# Reading a nanobody interface on adrenodoxin-like protein 1

The nanobody covers a surface of mitochondrial adrenodoxin-like protein 1 built from strands, neighbouring loops and a short helical stretch. Lysines and a histidine lie in one part of it, acidic side chains in another, and nonpolar groups among them.

Target sequence: MARAALQRGKVHFITSEGEKIDVKATEGDTMLDLAQRYDIDLECACEGSLACSTCHVICEPDYYDKMEEPSDEENDMLDLAFGLTETSRLGCQIEMSEELDGLTVRIPSATRNLRVDGSKPTHH

Starting nanobody: QLQLVESGGGLVQAGGSMRLSCAASRNINDYSMGWHRQAPGKQRELVAKIVSGDTYYADSVKGRFTISRDNTKNTVYLQMNSLKVEDTAVYYCAAWTLEDMERYWGQGTQVTVSS

Folding the sequences together gives this model.
């Protein structure tokens, strides 16, 4: 309750190129909203409609445990994501809250060979 | 390989103060640093961290604890004021980079707050 009527916090993004970008967030902002607002390169093929896995982010473990458990729909879409980890979420589904102030998320590298199978040339 | 060694723990009366130190074996300028604690029978929890020069605290310690770092000494501190019995725990120093989020841990130092 230390903030004014606009619940503000900070989020730390690590881009697919390893760049650190620190942004200010308001309660209810998704990681996708923040990426778009600050021109951070996070893909969003379905524009947050939970019909794709392109907004995949990797969350700091201590903060992942504070998040609401992903829905079955998110888990189904997330299973299609490139480079899944134990703390992976879809960026459109993580809403900022006071409890998540200081959250770090990493955008997976687009150049990893985890999807090399000879049938698809372009990365995410 | 980064090594972390905590010191400064011990027994303190409720309402008292204590400062923990965490000495790193090498330069920590590019690391995020934090303190976690684990009380008996509980999971380890984040107490405080420094990321990109910003500090963050667990609600249970806000206003009472202060994390700081001295990069010239490769040392991180946790100043603990107005200590409560529920602050009793083993306190661990942690370091990680933002790129891989893999975490290095110290061995821990016991803090016991008596009433």
């Amino acid at each position: 309750m230390a903030r004014a009527a606009l619940q503000r916090g900070k989020v730390h993004f690590i881009t697919s190129e390893g760049e650190k970008i620190d942004v200010k967030a308001t309660e209810g902002d998704t990681m996708l909203d923040l990426a778009q607002r600050y021109d951070i390169d996070l893909e969003c093929a379905c524009e947050g409609s939970l019909a794709c896995s392109t907004c995949h982010v990797i969350c700091e473990p201590d903060y992942y445990d504070k998040m609401e458990e992903p829905s079955d729909e998110e888990n189904d879409m997330l299973d299609l994501a490139f480079g899944l980890t134990e703390t992976s979420r879809l960026g459109c589904q993580i809403e900022m809250s006071e409890e998540l102030d200081g959250l770090t998320v990493r955008i997976p590298s687009a150049t990893r060979n985890l999807r090399v199978d000879g049938s698809k040339p372009t990365h995410h | 390989q980064l090594q972390l060694v905590e010191s400064g723990g011990g027994l303190v009366q409720a309402g008292g103060s204590m400062r923990l130190s965490c000495a790193a074996s090498r330069n920590i300028n590019d690391y995020s640093m934090g303190w976690h604690r684990q009380a008996p029978g509980k999971q380890r929890e984040l107490v405080a961290k420094i990321v990109s020069g910003d500090t963050y605290y667990a609600d249970s310690v806000k206003g009472r604890f202060t994390i700081s770092r001295d990069n010239t000494k490769n040392t991180v501190y946790l100043q603990m004021n107005s200590l409560k019995v529920e602050d009793t725990a083993v306190y661990y120093c942690a370091a990680w980079t933002l790129e891989d989020m893999e975490r290095y841990w110290g061995q821990g130092t016991q803090v016991t707050v008596s009433s």

All structures here are computer models, and all effects on binding are predicted from them rather than measured. Numbering runs sequentially along each chain, not by an antibody scheme. Every swap is made in the current lead, the best nanobody so far.

## 1. Positions 56 and 99

Q: Would tyrosine 56 to glutamate, with glutamate 99 to histidine, be a gain or a loss for binding?

A: A large predicted loss. In the lead, Tyr56 of CDR2 hydrogen-bonds to target His12 and rests against target Asp101 and Gly102, while the backbone of Glu99 in CDR3 bonds to target Arg106. The variant cannot be placed reliably. A carboxylate near target Asp101 may be repelled, but neither swap is tested alone.

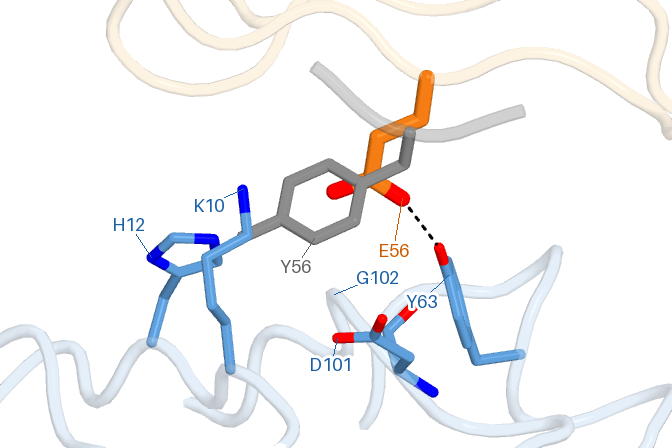
Tyrosine 56 to glutamate, with the old side chain gray, the new one orange, and target residues including His12 and Asp101 blue. In every panel, a dashed line is a polar contact in that particular model; some don't hold up in repeat predictions, and the text doesn't count them.

## 2. Position 103

Q: What is arginine 103 to tyrosine likely to do to binding?

A: Likely enhance it, so this becomes the lead. Arg103 in CDR3 forms salt bridges with target Glu60 and Asp62. Tyrosine hydrogen-bonds to both and also lies against target Pro61, suggesting that ring packing more than repays the lost charge.

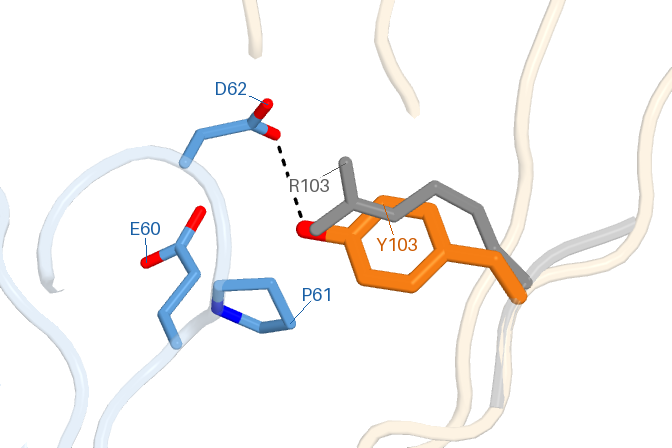
Arginine 103 to tyrosine beside target Glu60, Pro61 and Asp62.

## 3. Position 52

Q: Does serine 52 to glycine make a stronger binder than the current lead, or a weaker one?

A: A weaker one, by prediction. Ser52 in CDR2 touches and hydrogen-bonds to target Lys20, whereas glycine makes no lasting contact. The missing hydroxyl is a plausible cause, though contacts also shift elsewhere.

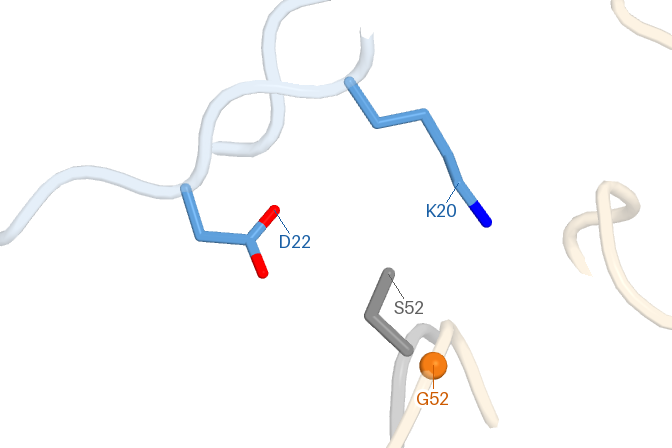
Serine 52 to glycine near target Lys20 and Asp22.

## 4. Positions 51 and 54

Q: How would valine 51 to tyrosine plus aspartate 54 to leucine affect target engagement?

A: Much weaker engagement is predicted. In CDR2, Val51 touches target His12 and Asp54 forms a salt bridge with target Lys10. No dependable pose emerges for the variant, so added bulk, lost charge or both could be responsible.

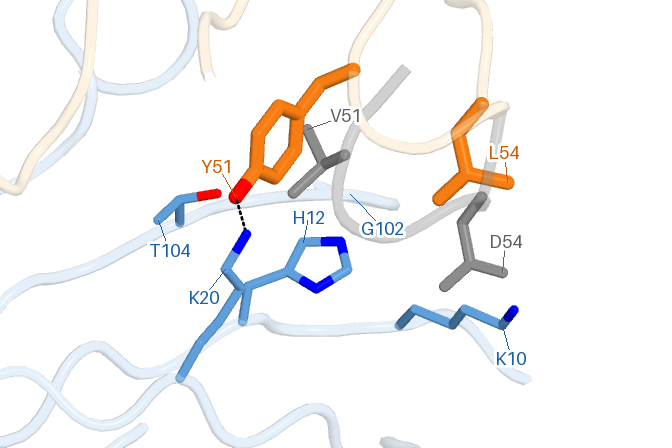
Valine 51 to tyrosine and aspartate 54 to leucine near target Lys10 and His12.

## 5. Position 54

Q: Make a call on aspartate 54 to lysine: keep, cut or indifferent?

A: Cut; predicted binding worsens greatly. Asp54 sits near the like charge of target Asp22, which might suit a lysine, yet the variant finds no convincing pose. Its pairing with target Lys10 probably matters more, and reversing the charge would turn that attraction into repulsion.

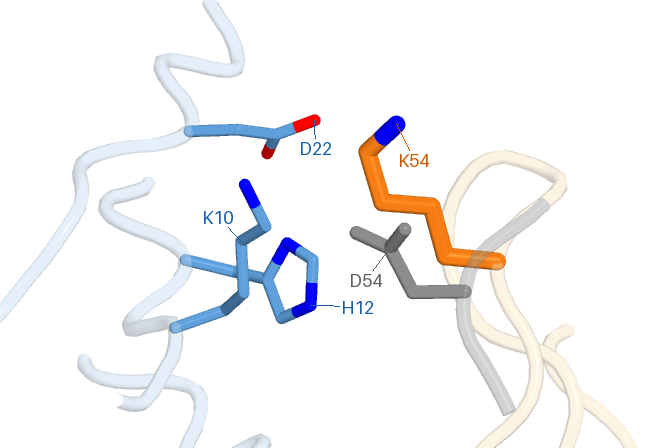
Aspartate 54 to lysine with target Lys10, His12 and Asp22.

## 6. Positions 96 and 98

Q: Would tryptophan 96 to glutamine, with leucine 98 to glutamate, be a gain or a loss?

A: A predicted loss. Trp96 in CDR3 lies against target Glu60 and Thr104, while glutamine only grazes target Glu60 and Pro61. Glu98 still meets target Ile14 and Lys20, but a carboxylate may suit the isoleucine poorly. The two effects cannot be separated here.

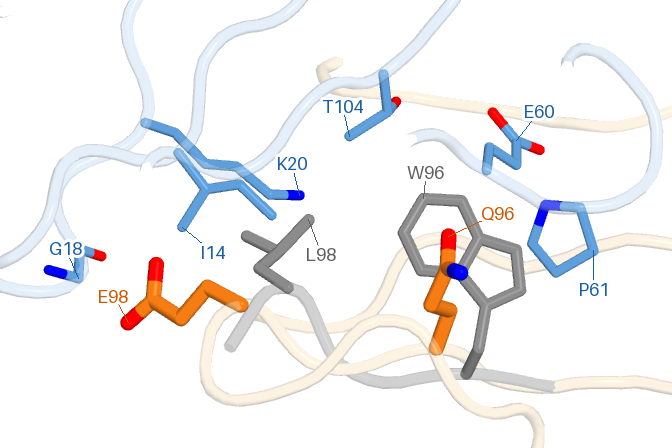
Tryptophan 96 to glutamine and leucine 98 to glutamate near target Ile14, Lys20 and Glu60.

## 7. Positions 52 and 54

Q: What are serine 52 to aspartate and aspartate 54 to glycine likely to do to binding?

A: Likely diminish it. Asp52 touches target Lys20 without serine's hydrogen bond, and Gly54 gives up the salt bridge to target Lys10, merely brushing target His12. The relocated negative charge forms no replacement bridge.

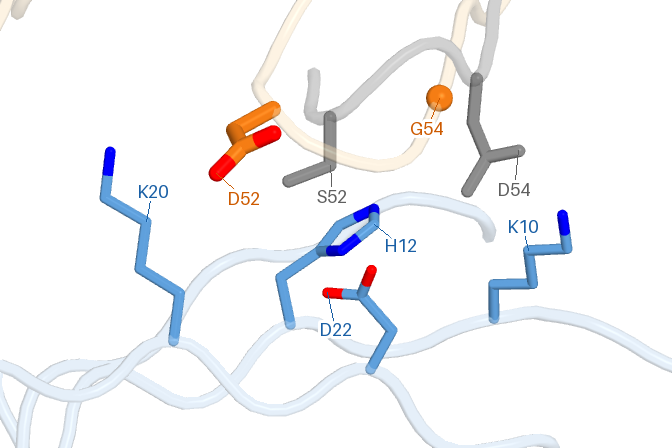
Serine 52 to aspartate and aspartate 54 to glycine near target Lys10 and Lys20.

## 8. Positions 54 and 98

Q: With aspartate 54 to threonine and leucine 98 to tyrosine, is the variant stronger or weaker than the current lead?

A: Far weaker, as modelled. Thr54 loses the salt bridge and scarcely reaches target Lys10, while Tyr98 retains leucine's contacts with target Ile14 and Lys20. The binder's framework residues His36 and Leu46 also stop packing against target Asp62. The lost bridge is a suspect, but the larger ring may contribute.

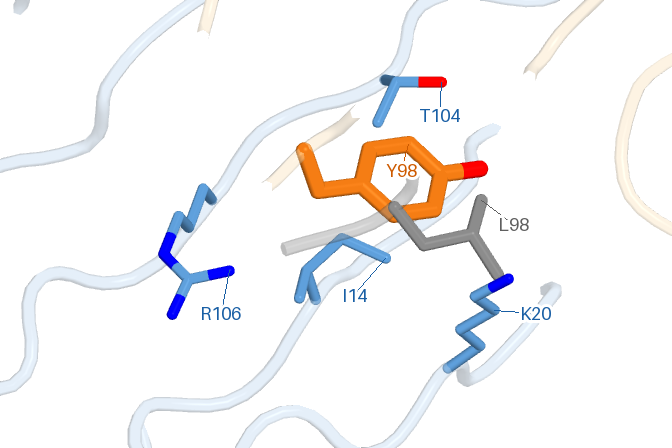
Leucine 98 to tyrosine near target Ile14 and Lys20.

## 9. Position 56

Q: Predict the consequence of tyrosine 56 to asparagine for target engagement.

A: Much weaker engagement is expected, and the variant has no trustworthy pose. Asparagine can form hydrogen bonds, but it is probably too short to reach target His12 while covering target Asp101 and Gly102 as the ring does.

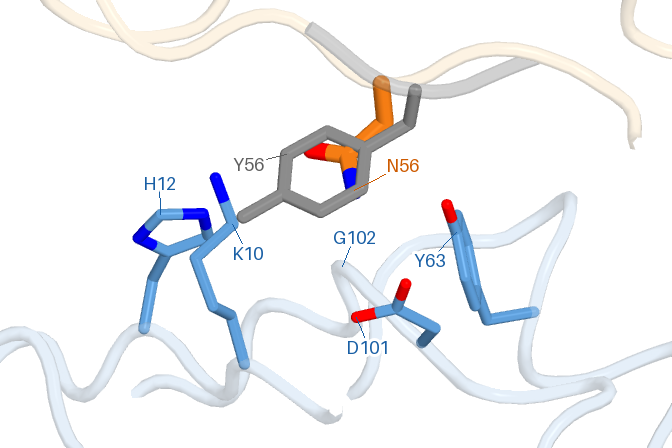
Tyrosine 56 to asparagine near target His12, Asp101 and Gly102.

## 10. Positions 54 and 56

Q: Aspartate 54 to asparagine with tyrosine 56 to histidine: keep, cut or indifferent?

A: Cut; computed binding falls sharply. Asparagine keeps aspartate's shape but lacks the charge that pairs with target Lys10, and histidine offers target His12 a smaller ring. Without a reliable pose, the new contacts are unknown.

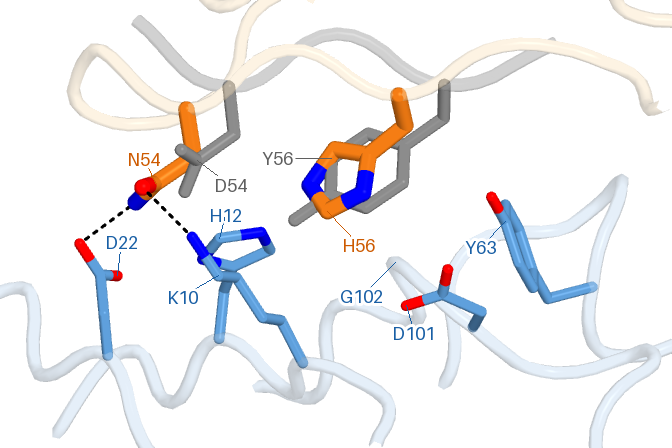
Aspartate 54 to asparagine and tyrosine 56 to histidine near target Lys10 and His12.

## 11. Positions 49 and 98

Q: Would lysine 49 to valine, with leucine 98 to isoleucine, be a gain or a loss?

A: A large predicted loss, with no settled pose. Lys49 in CDR2 forms a salt bridge with target Glu60, leans on target Tyr63 and hydrogen-bonds to the backbone of target Gly102. Valine lacks both the reach and the charge, although altered branching at binder position 98 could also hurt.

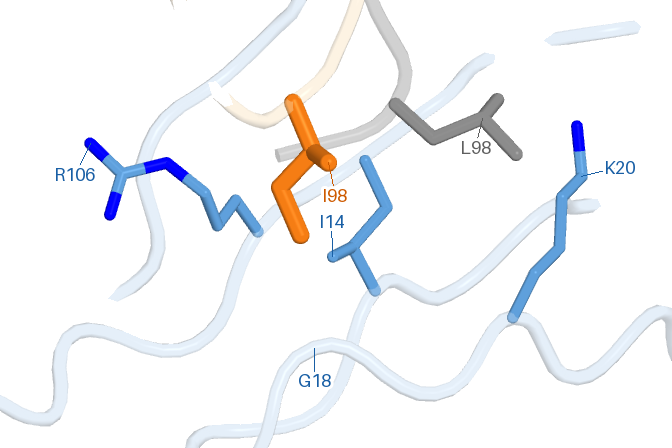
Leucine 98 to isoleucine, laid onto the earlier design's pose, near target Ile14 and Lys20.

## 12. Positions 56 and 96

Q: What are tyrosine 56 to histidine and tryptophan 96 to asparagine likely to do to binding?

A: Likely next to nothing, and the lead stays. His56 keeps the hydrogen bond to target His12 and touches target Lys10 and Gly102. Asn96 hardly reaches target Glu60, but new hydrogen bonds elsewhere, to target Lys20 and Thr104, may compensate. Because histidine is tolerated here, suspicion in variant 10 shifts toward the binder's Asn54.

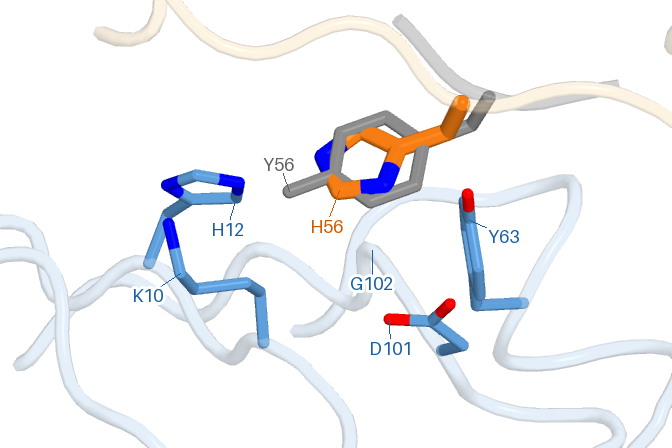
Tyrosine 56 to histidine near target Lys10, His12 and Gly102.

## 13. Positions 49 and 56

Q: Do lysine 49 to glutamine and tyrosine 56 to serine give a stronger binder or a weaker one?

A: A much weaker one is predicted. Gln49 still engages target Tyr63 and Gly102 but loses the salt bridge to target Glu60. Ser56 loses the bond to target His12 and only skims the surface. Both the missing charge and the missing ring may count.

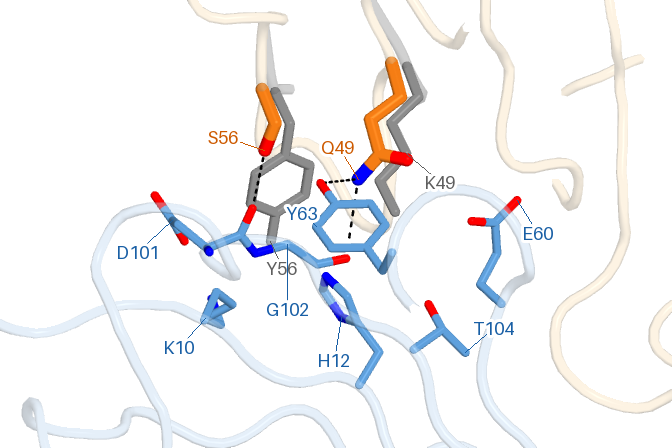
Lysine 49 to glutamine and tyrosine 56 to serine near target His12, Glu60 and Tyr63.

## 14. Positions 99 and 101

Q: Predict the consequence of glutamate 99 to arginine plus methionine 101 to phenylalanine.

A: Stronger engagement is expected, and both CDR3 swaps enter the lead. Arg99 preserves the backbone bond to target Arg106. Like methionine, Phe101 covers target Ile58, Cys59, Glu60 and Thr104, but it trades target Arg106 for Pro61. A flat ring may fit this patch better, though neither swap can be credited alone.

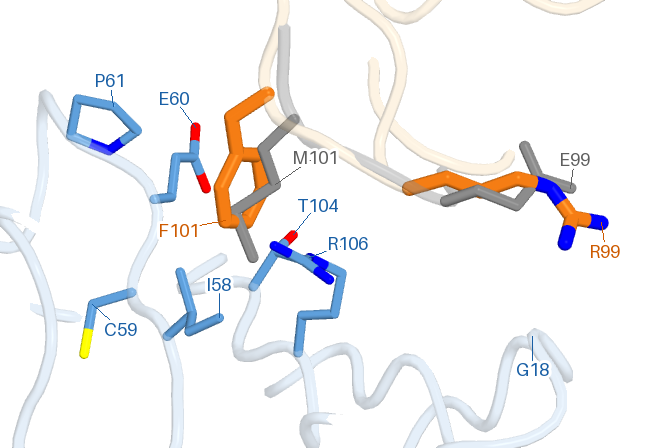
Glutamate 99 to arginine and methionine 101 to phenylalanine near target Ile58, Pro61 and Arg106.

## 15. Positions 51 and 96

Q: Make a call on valine 51 to isoleucine with tryptophan 96 to leucine: keep, cut or indifferent?

A: Keep; predicted binding improves, giving a new lead. Ile51 retains valine's contact with target His12 and extends to target Lys20. Leu96 settles against target Glu60, which tryptophan only grazes in the preceding lead. Together they seem to improve the fit.

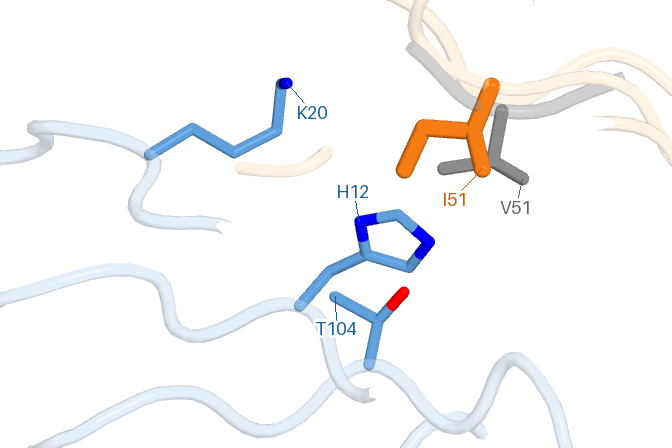
Valine 51 to isoleucine with target His12, Lys20 and Thr104.

## 16. Position 51

Q: Would isoleucine 51 to arginine be a gain or a loss?

A: A large predicted loss. Arginine adds a hydrogen bond to target His12 but loses contact with target Lys20, and binder Asp54 no longer rests against that histidine. A long, positive side chain near the lysine plausibly costs more than the new bond returns.

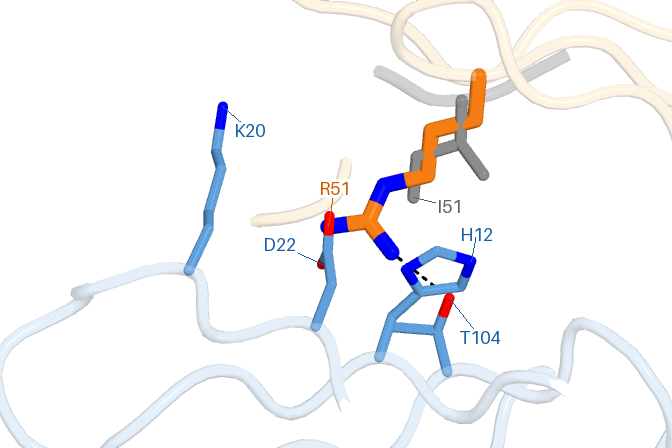
Isoleucine 51 to arginine near target His12 and Lys20.

## 17. Positions 49 and 56

Q: What are lysine 49 to tyrosine and tyrosine 56 to glutamate likely to do to binding?

A: They are predicted to diminish it greatly, and no credible pose results. The swaps remove a positive partner for target Glu60 and replace the ring beside target Asp101 with a like charge. Either could disrupt the interface.

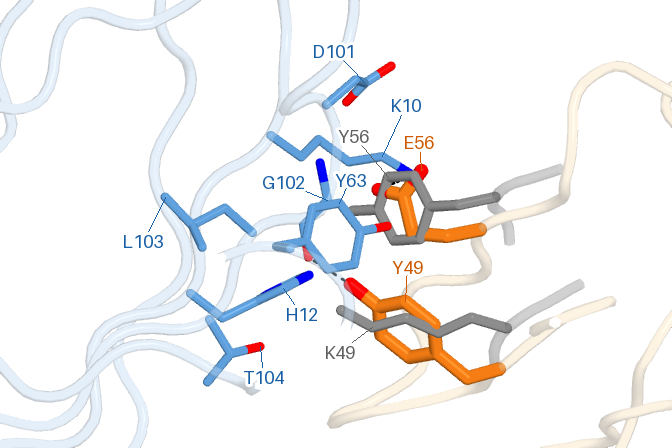
Lysine 49 to tyrosine and tyrosine 56 to glutamate near target His12, Tyr63 and Asp101.

## The final design

Variant 15 is the best overall, with a confidently modelled interface and far better predicted binding than the start. It carries valine 51 to isoleucine, tryptophan 96 to leucine, glutamate 99 to arginine, methionine 101 to phenylalanine and arginine 103 to tyrosine.

Final nanobody: QLQLVESGGGLVQAGGSMRLSCAASRNINDYSMGWHRQAPGKQRELVAKIISGDTYYADSVKGRFTISRDNTKNTVYLQMNSLKVEDTAVYYCAALTLRDFEYYWGQGTQVTVSS

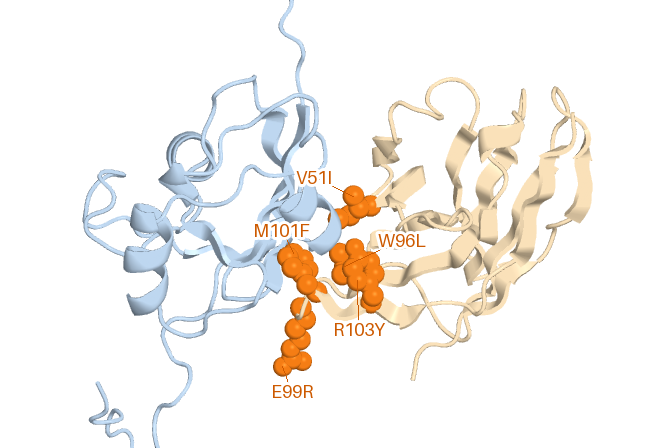
The final complex, with the target pale blue, the binder pale orange and side chains that differ from the start as orange spheres.

## What this target wants from a binder

In CDR2, the predictions favor matched polar partners: a positive Lys49 for target Glu60, a negative Asp54 for target Lys10, and the Ser52 hydroxyl for target Lys20. Binder position 56 appears to need a ring that hydrogen-bonds to target His12, either tyrosine or, in one pairing, histidine. Position 51 suits a modest nonpolar side chain such as isoleucine.

In CDR3, they favor close packing: Leu96 against target Glu60, Leu98 against target Ile14 and Lys20, Phe101 across the target's Ile58 to Pro61 and Thor104 to Arg106 stretches, and Tyr103 at target Pro61 and Asp62. Binder position 99 bonds through its backbone, while framework His36 and Leu46 also meet target Asp62.

The predictions argue against removing the charges at binder positions 49 and 54, placing small or acidic residues at 56, dropping the hydroxyl at 52, or putting bulky or positive groups at 51. The evidence for positions 49, 96, 98, 99 and 101 comes only from paired swaps, so those preferences are less certain.